Designing a nanobody against a bacterial monooxygenase

The target is a bacterial monooxygenase: MKLLQIDFKMKGPWGKEMSMAFEGLAKDIAAEEHLIWKIWTENEATEEAGGIYLWQNEEALDRYVIKHIARLNSFGITEINSKKFDVNIPLTEIDRGKL

The starting nanobody, numbered sequentially along its chain: EVQLVESGGGLVQAGGSLRLSCAASGFTVSSYFMYWYRQAPGKQRVVVASITKGGGTMYSNSVKGRFTISRDNAKNTVYLQMNSLKPEDTAVYYCAREGFRGRRFDYHWGQGTQVTVSS

Modelled complex:
């Protein structure tokens, strides 16, 4: 079980406009094999967007990162931070994190 | 062998419409994200629109509301309907397929089709 954090600078859209613009991508991501879930993140004040992803395995995560960065690059997004983490399961369960 | 063949380009007056086609062979268009890019004279090739495996569409801000990407899975063809054309839309338009080649994620490109919009 692996967690992926991605964030990047983006000029917009935000909120409802973001939801409408990226609905198709969200549905495609939902069909990713070995993805457990994704939380879409946004911060209009800092002009940052991204996601927190929980993956069943690291191989699936690694292949997805390569593909997703290329897709983001295709729309002009170039300053992308990507980090992988293990999940501390006992602590996450105490805090009612969804695993 | 993966092949992408664009057609439908030409000369059109501002305010007019064109429909570009991208006939694909060697793969199934619904199995990949497909893209339309364009390259204006002296400029870099930039994305115009994309269509996901499930049929979701995304557009650059410069064409949103005027252009529509679509596909016909039975014909294995991707389309770009271009309405309300402007001189700024003058470019070579390229169809592209993304995908992995081994560990590398890259694009297959068509030859391009010229669109010229006169004022």
């Amino acid at each position: 079980m692996k967690l992926l954090q991605i964030d990047f600078k983006m000029k917009g859209p935000w909120g409802k406009e973001m939801s409408m613009a990226f609905e198709g991508l969200a549905k495609d991501i939902a069909a990713e094999e070995h993805l457990i879930w994704k939380i879409w993140t946004e911060n209009e004040a800092t002009e940052e967007a991204g996601g927190i992803y929980l993956w069943q395995n690291e191989e699936a995560l690694d292949r997805y990162v390569i593909k997703h960065i290329a897709r983001l690059n295709s729309f002009g997004i170039t300053e992308i931070n990507s980090k992988k983490f293990d999940v501390n399961i006992p602590l996450t369960e105490i805090d009612r994190g969804k695993l | 062998e993966v092949q992408l063949v664009e057609s439908g380009g030409g000369l059109v007056q501002a305010g007019g419409s064109l429909r570009l086609s991208c006939a694909a062979s060697g793969f199934t268009v619904s199995s990949y994200f497909m893209y339309w890019y364009r390259q204006a004279p002296g400029k870099q090739r930039v994305v115009v629109a994309s269509i996901t495996k499930g049929g979701g569409t995304m557009y650059s801000n410069s064409v949103k509301g005027r252009f529509t990407i679509s596909r016909d899975n039975a014909k294995n063809t991707v389309y770009l309907q271009m309405n309300s054309l402007k001189p700024e839309d003058t470019a070579v338009y390229y169809c592209a397929r993304e995908g992995f080649r081994g560990r590398r994620f890259d694009y297959h490109w068509g030859q391009g089709t010229q669109v010229t919009v006169s004022s």

All structures and binding outcomes here are computed predictions, with no measured affinities behind them.

1. S50V+T52R changes two residues in the binder's CDR2 loop: Ser50, which rests against target Phe75, and Thr52, which meets target Asp28. Predicted affinity decreases sharply, so the starting design stays. No reliable pose emerges, which leaves no contacts to show which mutation is responsible.

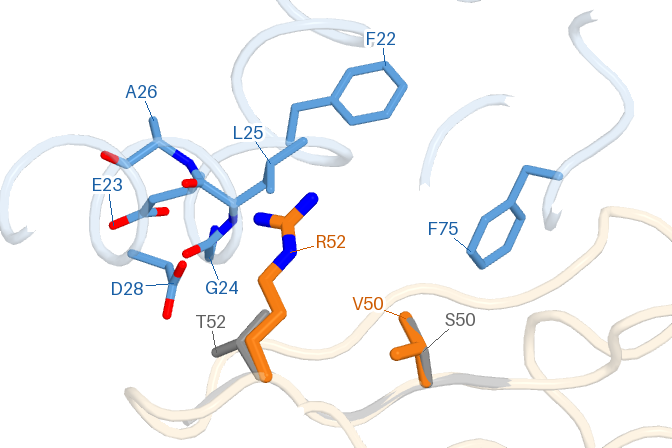
S50V+T52R overlaid on the earlier pose near target Leu25, Asp28 and Phe75, with old side chains gray, new ones orange and target residues blue. In every panel, a dashed line is a polar contact in that particular model; only those that persist from model to model count as bonds in the text.

2. T52F+G54S replaces the same threonine along with Gly54, which only grazes target Asp28. The pair is expected to enhance affinity and becomes the best design so far. Phe52 lies against target Gly24 and Leu25, while Ser54 hydrogen bonds to the Gly24 backbone and, through both side chain and backbone, to Asp28. Either the nonpolar packing or the hydrogen bonds could explain the gain.

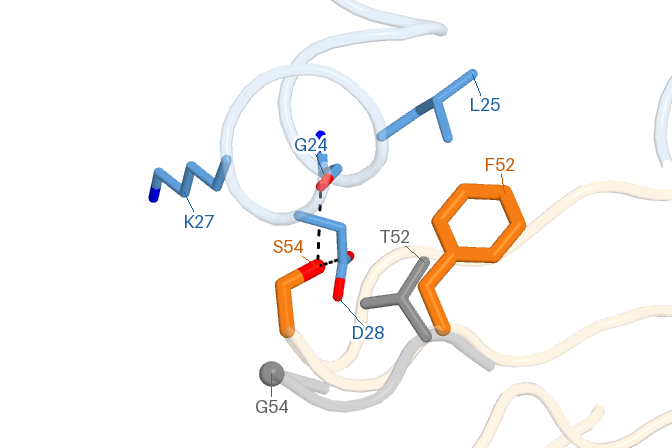
T52F+G54S beside target Gly24, Leu25, Lys27 and Asp28.

3. S54Y+F105L alters that hydrogen-bonding serine and Phe105, a CDR3 residue touching target Lys67 and Ala70. This mutant is far inferior by the score and is dropped. The pose shifts: Tyr54 contacts target Gly24, Lys27 and Asp28 without the hydrogen bonds, Leu105 reaches only Ala70, and binder Phe100 leaves target Arg63 and Ile66. New packing elsewhere apparently cannot compensate.

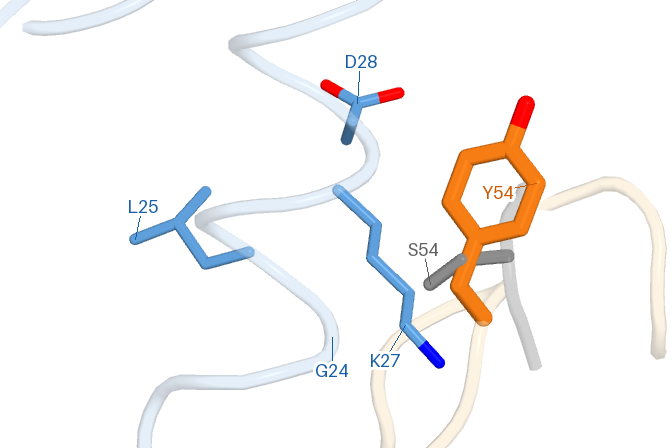
S54Y with target Gly24, Leu25, Lys27 and Asp28.

4. F52N+G99I swaps the ring lying on target Gly24 and Leu25 for an amide and enlarges Gly99, which has no stable target contact. Predicted affinity decreases, and neither mutation is kept. Asn52 meets target Asp28 instead, Ile99 finds no partner, and binder Ser54 loses its bond to Gly24. The ring may help hold CDR2 in place, though Ile99 could also disturb CDR3.

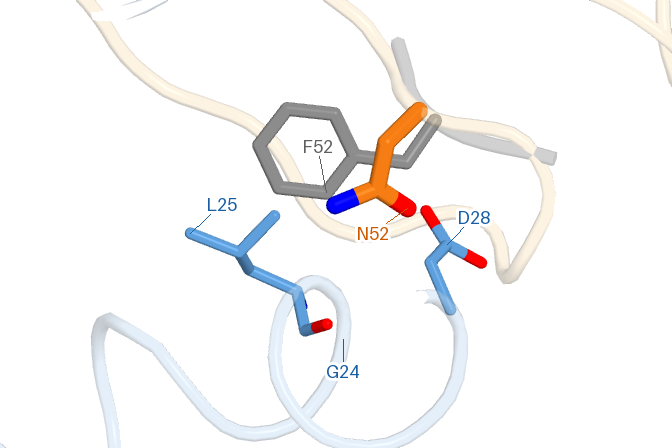
F52N with target Gly24, Leu25 and Asp28.

5. F100R+R103K changes Phe100, which sits against target Arg63, Ile66 and Lys67, and Arg103, which brushes Ile66. The mutations are expected to reduce affinity greatly and are discarded. The binder cannot be placed with confidence, so the cause is uncertain, but an arginine at 100 could be repelled by the target's positive Arg63 and Lys67.

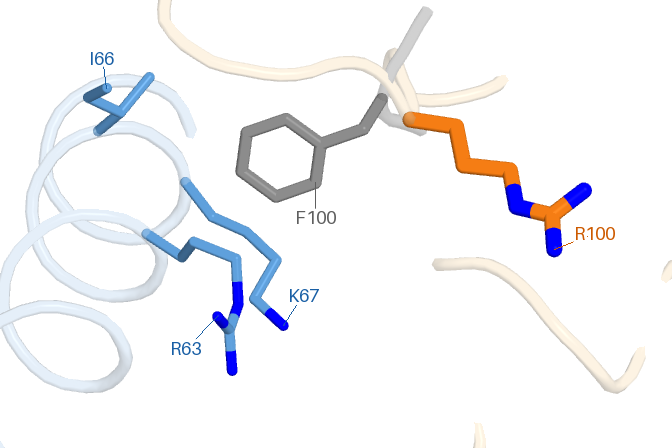
F100R with target Arg63, Ile66 and Lys67.

6. Y59L+F100D puts a negative charge at that same position and replaces Tyr59, which is in faint contact with target Phe75. By the score, it is far inferior to the best design so far. Neither new residue holds a steady contact, and binder Val47 and Ser50 come off Phe75. Mutants with either charge at 100 fare poorly, suggesting that this patch favors a ring against Ile66 and the hydrocarbon stems of its basic neighbors.

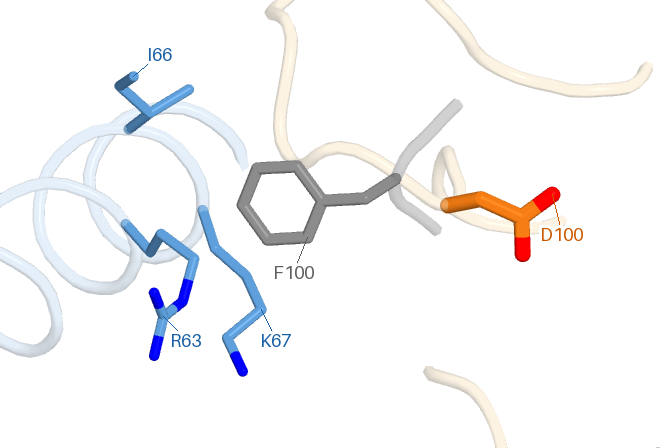
F100D with target Arg63, Ile66 and Lys67.

7. S50E+G102S mutates Ser50, next to target Phe75, and Gly102, which skims target Arg63. Predicted affinity decreases steeply, and the mutant is set aside. Glu50 still touches Phe75 and forms a salt bridge with target Arg71, but binder Glu98 loses its own bridge and packing there. Ser102 makes no lasting contact. The two glutamates may be competing for one arginine.

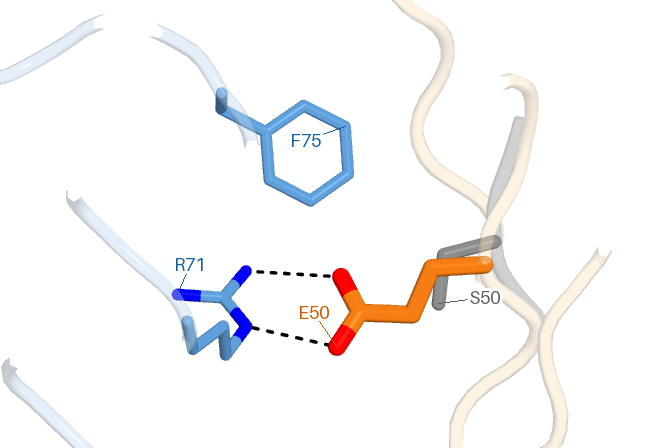
S50E with target Arg71 and Phe75.

8. M58L+E98V replaces Met58, nestled against target Phe22 and Phe75, and Glu98, the salt-bridge partner of target Arg71. The result is much inferior by the score and is not kept. No dependable pose is found. Valine cannot form a salt bridge, and branched leucine may fit the rings less well than flexible methionine, but the effects cannot be separated.

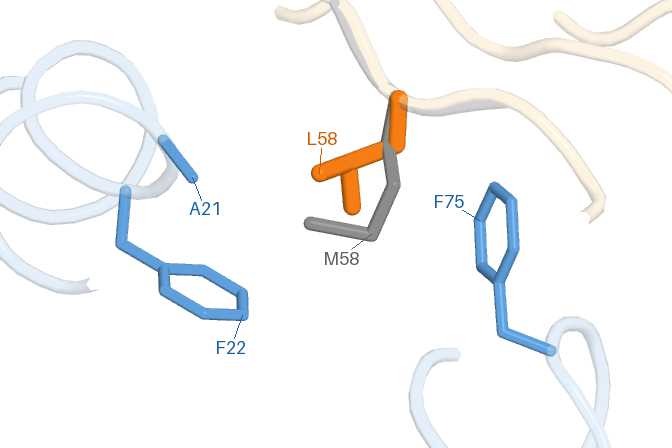
M58L overlaid on the earlier pose, with target Ala21, Phe22 and Phe75.

9. S50V+D106S revisits the serine beside target Phe75 and changes Asp106, which has no regular target partner. Predicted affinity increases, and both mutations carry forward. Val50 keeps the Phe75 contact and Ser106 gains none, so the contacts alone do not explain the gain. A nonpolar side chain plausibly suits the ring better. The result also points to T52R as the likelier problem in the first mutant.

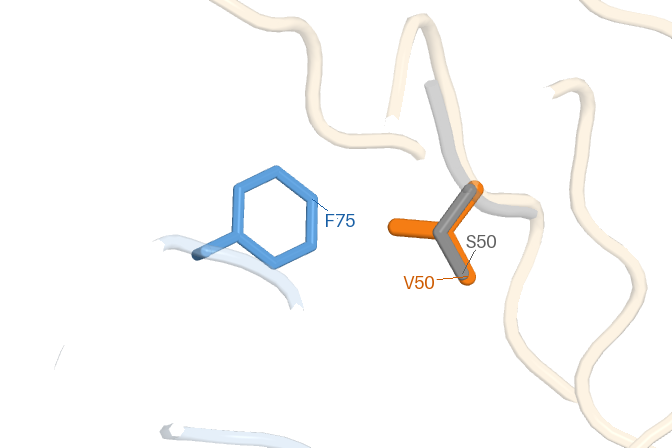
S50V beside target Phe75.

10. E98Y+R103Y puts tyrosines in place of Glu98, paired with target Arg71, and Arg103, now without a steady contact. This is expected to reduce affinity severely, so the best design so far stands. The modelled pose is too uncertain to read. As with E98V, the negative charge facing Arg71 is gone, a plausible shared cause.

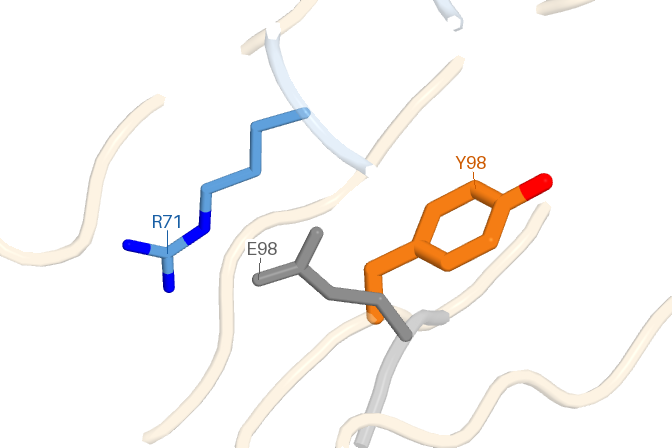
E98Y overlaid on the earlier pose, with target Arg71.

11. F100I+G102K changes the ring on target Arg63, Ile66 and Lys67, plus Gly102, whose backbone now hydrogen bonds to Arg63. The mutant is inferior by the score and is left behind. Ile100 retains only Lys67, Lys102 loses the hydrogen bond, and binder Lys53 ends up near the like charge of Lys67. Reduced packing and charge repulsion may both contribute.

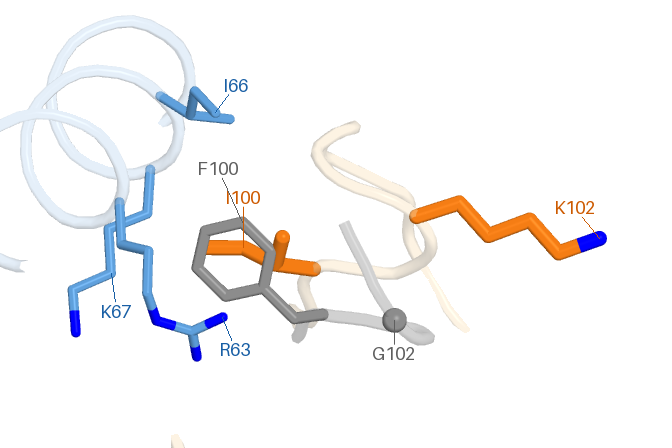
F100I+G102K with target Arg63, Ile66 and Lys67.

12. F33Y+E98D adds a hydroxyl to CDR1's Phe33, which contacts target Leu25, Asp28 and Arg71, and shortens the acid paired with Arg71. Predicted affinity is essentially unchanged, so Phe33 and Glu98 stay. Tyr33 keeps the same partners. Asp98 keeps the salt bridge but not the packing, while binder Phe105 now touches Arg71. Preserving the ring and the charge appears to be enough.

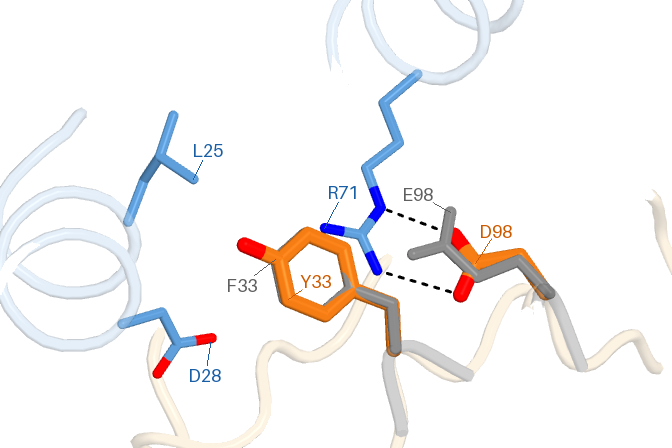
F33Y+E98D with target Leu25, Asp28 and Arg71.

13. G102N+R103W replaces the glycine bonded to target Arg63 and the unengaged arginine next to it in CDR3. Superior by the score, this mutant becomes the best design so far. Asn102 gives up the hydrogen bond, but Trp103 spreads across target Glu59, Asp62, Arg63 and Ile66. Its broad indole covering the helix is the likely benefit, although the mutation is not tested alone.

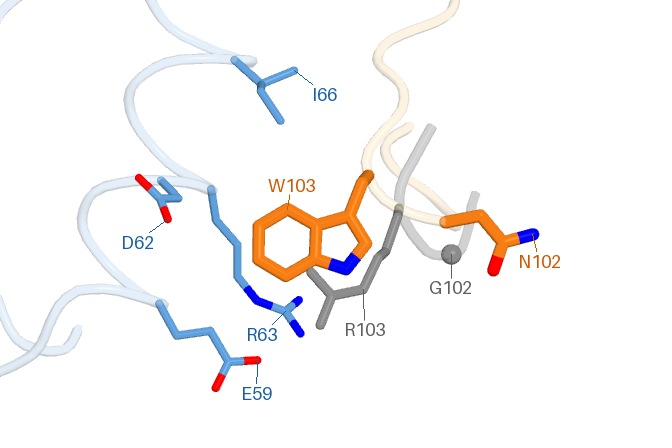
G102N+R103W with target Glu59, Asp62, Arg63 and Ile66.

14. F33T+T57A shrinks Phe33, on target Leu25, Asp28 and Arg71, and Thr57, which just reaches target Ala21. A large decrease in predicted affinity rules the pair out. Thr33 only brushes Asp28 and Arg71, and Ala57 grazes target Gly24. Binder Lys53 and Ser54 also lose their backbone hydrogen bonds to Asp28, so the ring at 33 may support that neighboring network.

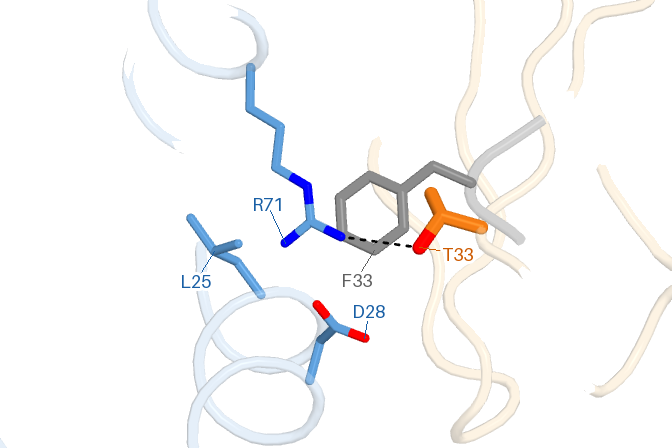
F33T with target Leu25, Asp28 and Arg71.

15. F33P+Y35F exchanges the same ring for proline and removes the hydroxyl from Tyr35, which lightly touches target Arg71 and Ser74. It is far inferior by the score and is not retained. No trustworthy pose is available to explain why. Proline lacks the aromatic surface and restricts the backbone, which could reshape CDR1.

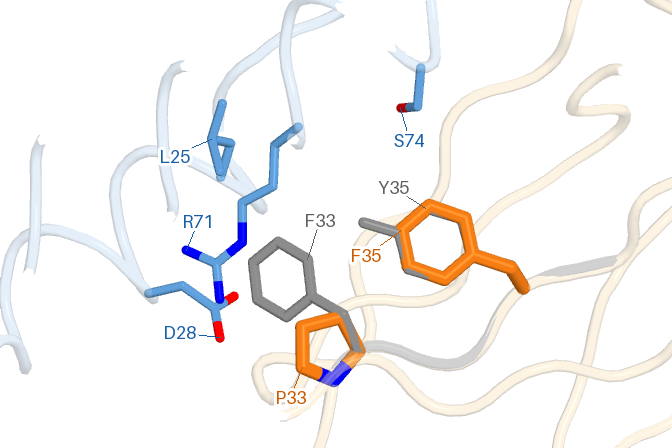
F33P+Y35F overlaid on the earlier pose, with target Leu25, Asp28, Arg71 and Ser74.

16. F33L+W103R changes Phe33, spanning target Leu25, Asp28 and Arg71, and Trp103, lying along the target helix from Glu59 to Ile66. The combination is expected to reduce affinity substantially and is rejected. Leu33 holds only Arg71, Arg103 merely skims the helix, and binder Val47 and Val50 lose target Phe75. Giving up two broad aromatic surfaces probably loosens the wider interface.

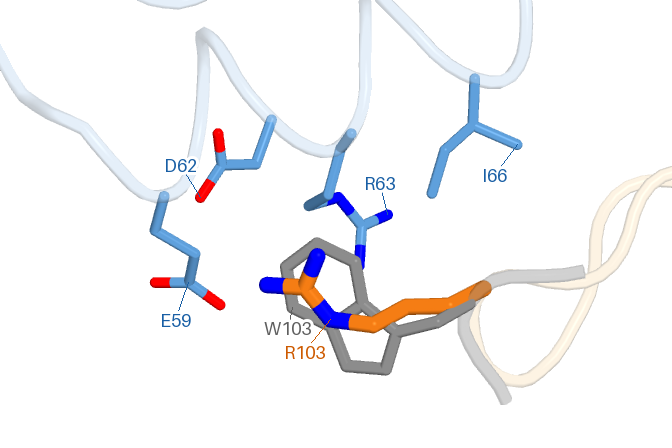
W103R with target Glu59, Asp62, Arg63 and Ile66.

The best design overall is mutant 13, which carries S50V+T52F+G54S+G102N+R103W+D106S. It is far superior to the start by the score, and its interface is predicted with confidence.

Its sequence: EVQLVESGGGLVQAGGSLRLSCAASGFTVSSYFMYWYRQAPGKQRVVVAVIFKSGGTMYSNSVKGRFTISRDNAKNTVYLQMNSLKPEDTAVYYCAREGFRNWRFSYHWGQGTQVTVSS

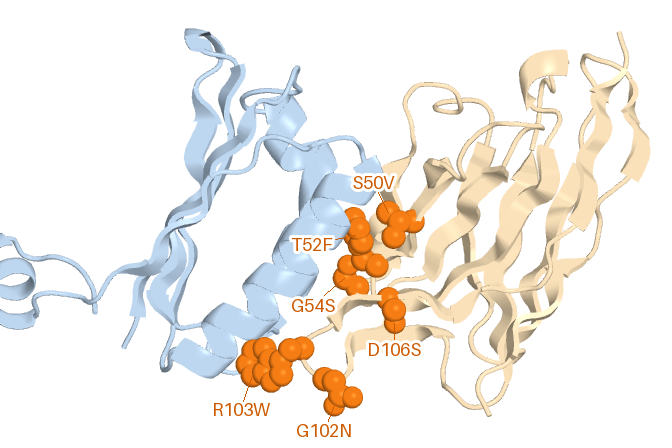
The final complex, with the target pale blue, the binder pale orange and side chains that differ from the start as orange spheres.

The predictions favor a binder that lays aromatic and other nonpolar side chains across the target's helices. Position 33 suits phenylalanine or tyrosine against target Leu25, Asp28 and Arg71, and position 52 suits phenylalanine on target Gly24 and Leu25. Binder Val47, Val50 and Met58 gather around target Phe75. In CDR3, Phe100, Trp103 and Phe105 cover the target helix from Glu59 to Ala70, a stretch that seems to prefer broad rings despite its many charges.

They also favor two polar anchors: an acid at binder position 98, glutamate or aspartate, for target Arg71, and a small hydrogen-bonding serine at 54 that works with the Lys53 backbone to hold target Asp28. Changes to avoid include removing the rings at 33, 52, 100 or 103, placing a charge at 50, 52 or 100, adding bulk at 54, and losing the acid at 98. Because every mutant combines two mutations, these preferences for single positions remain inferences.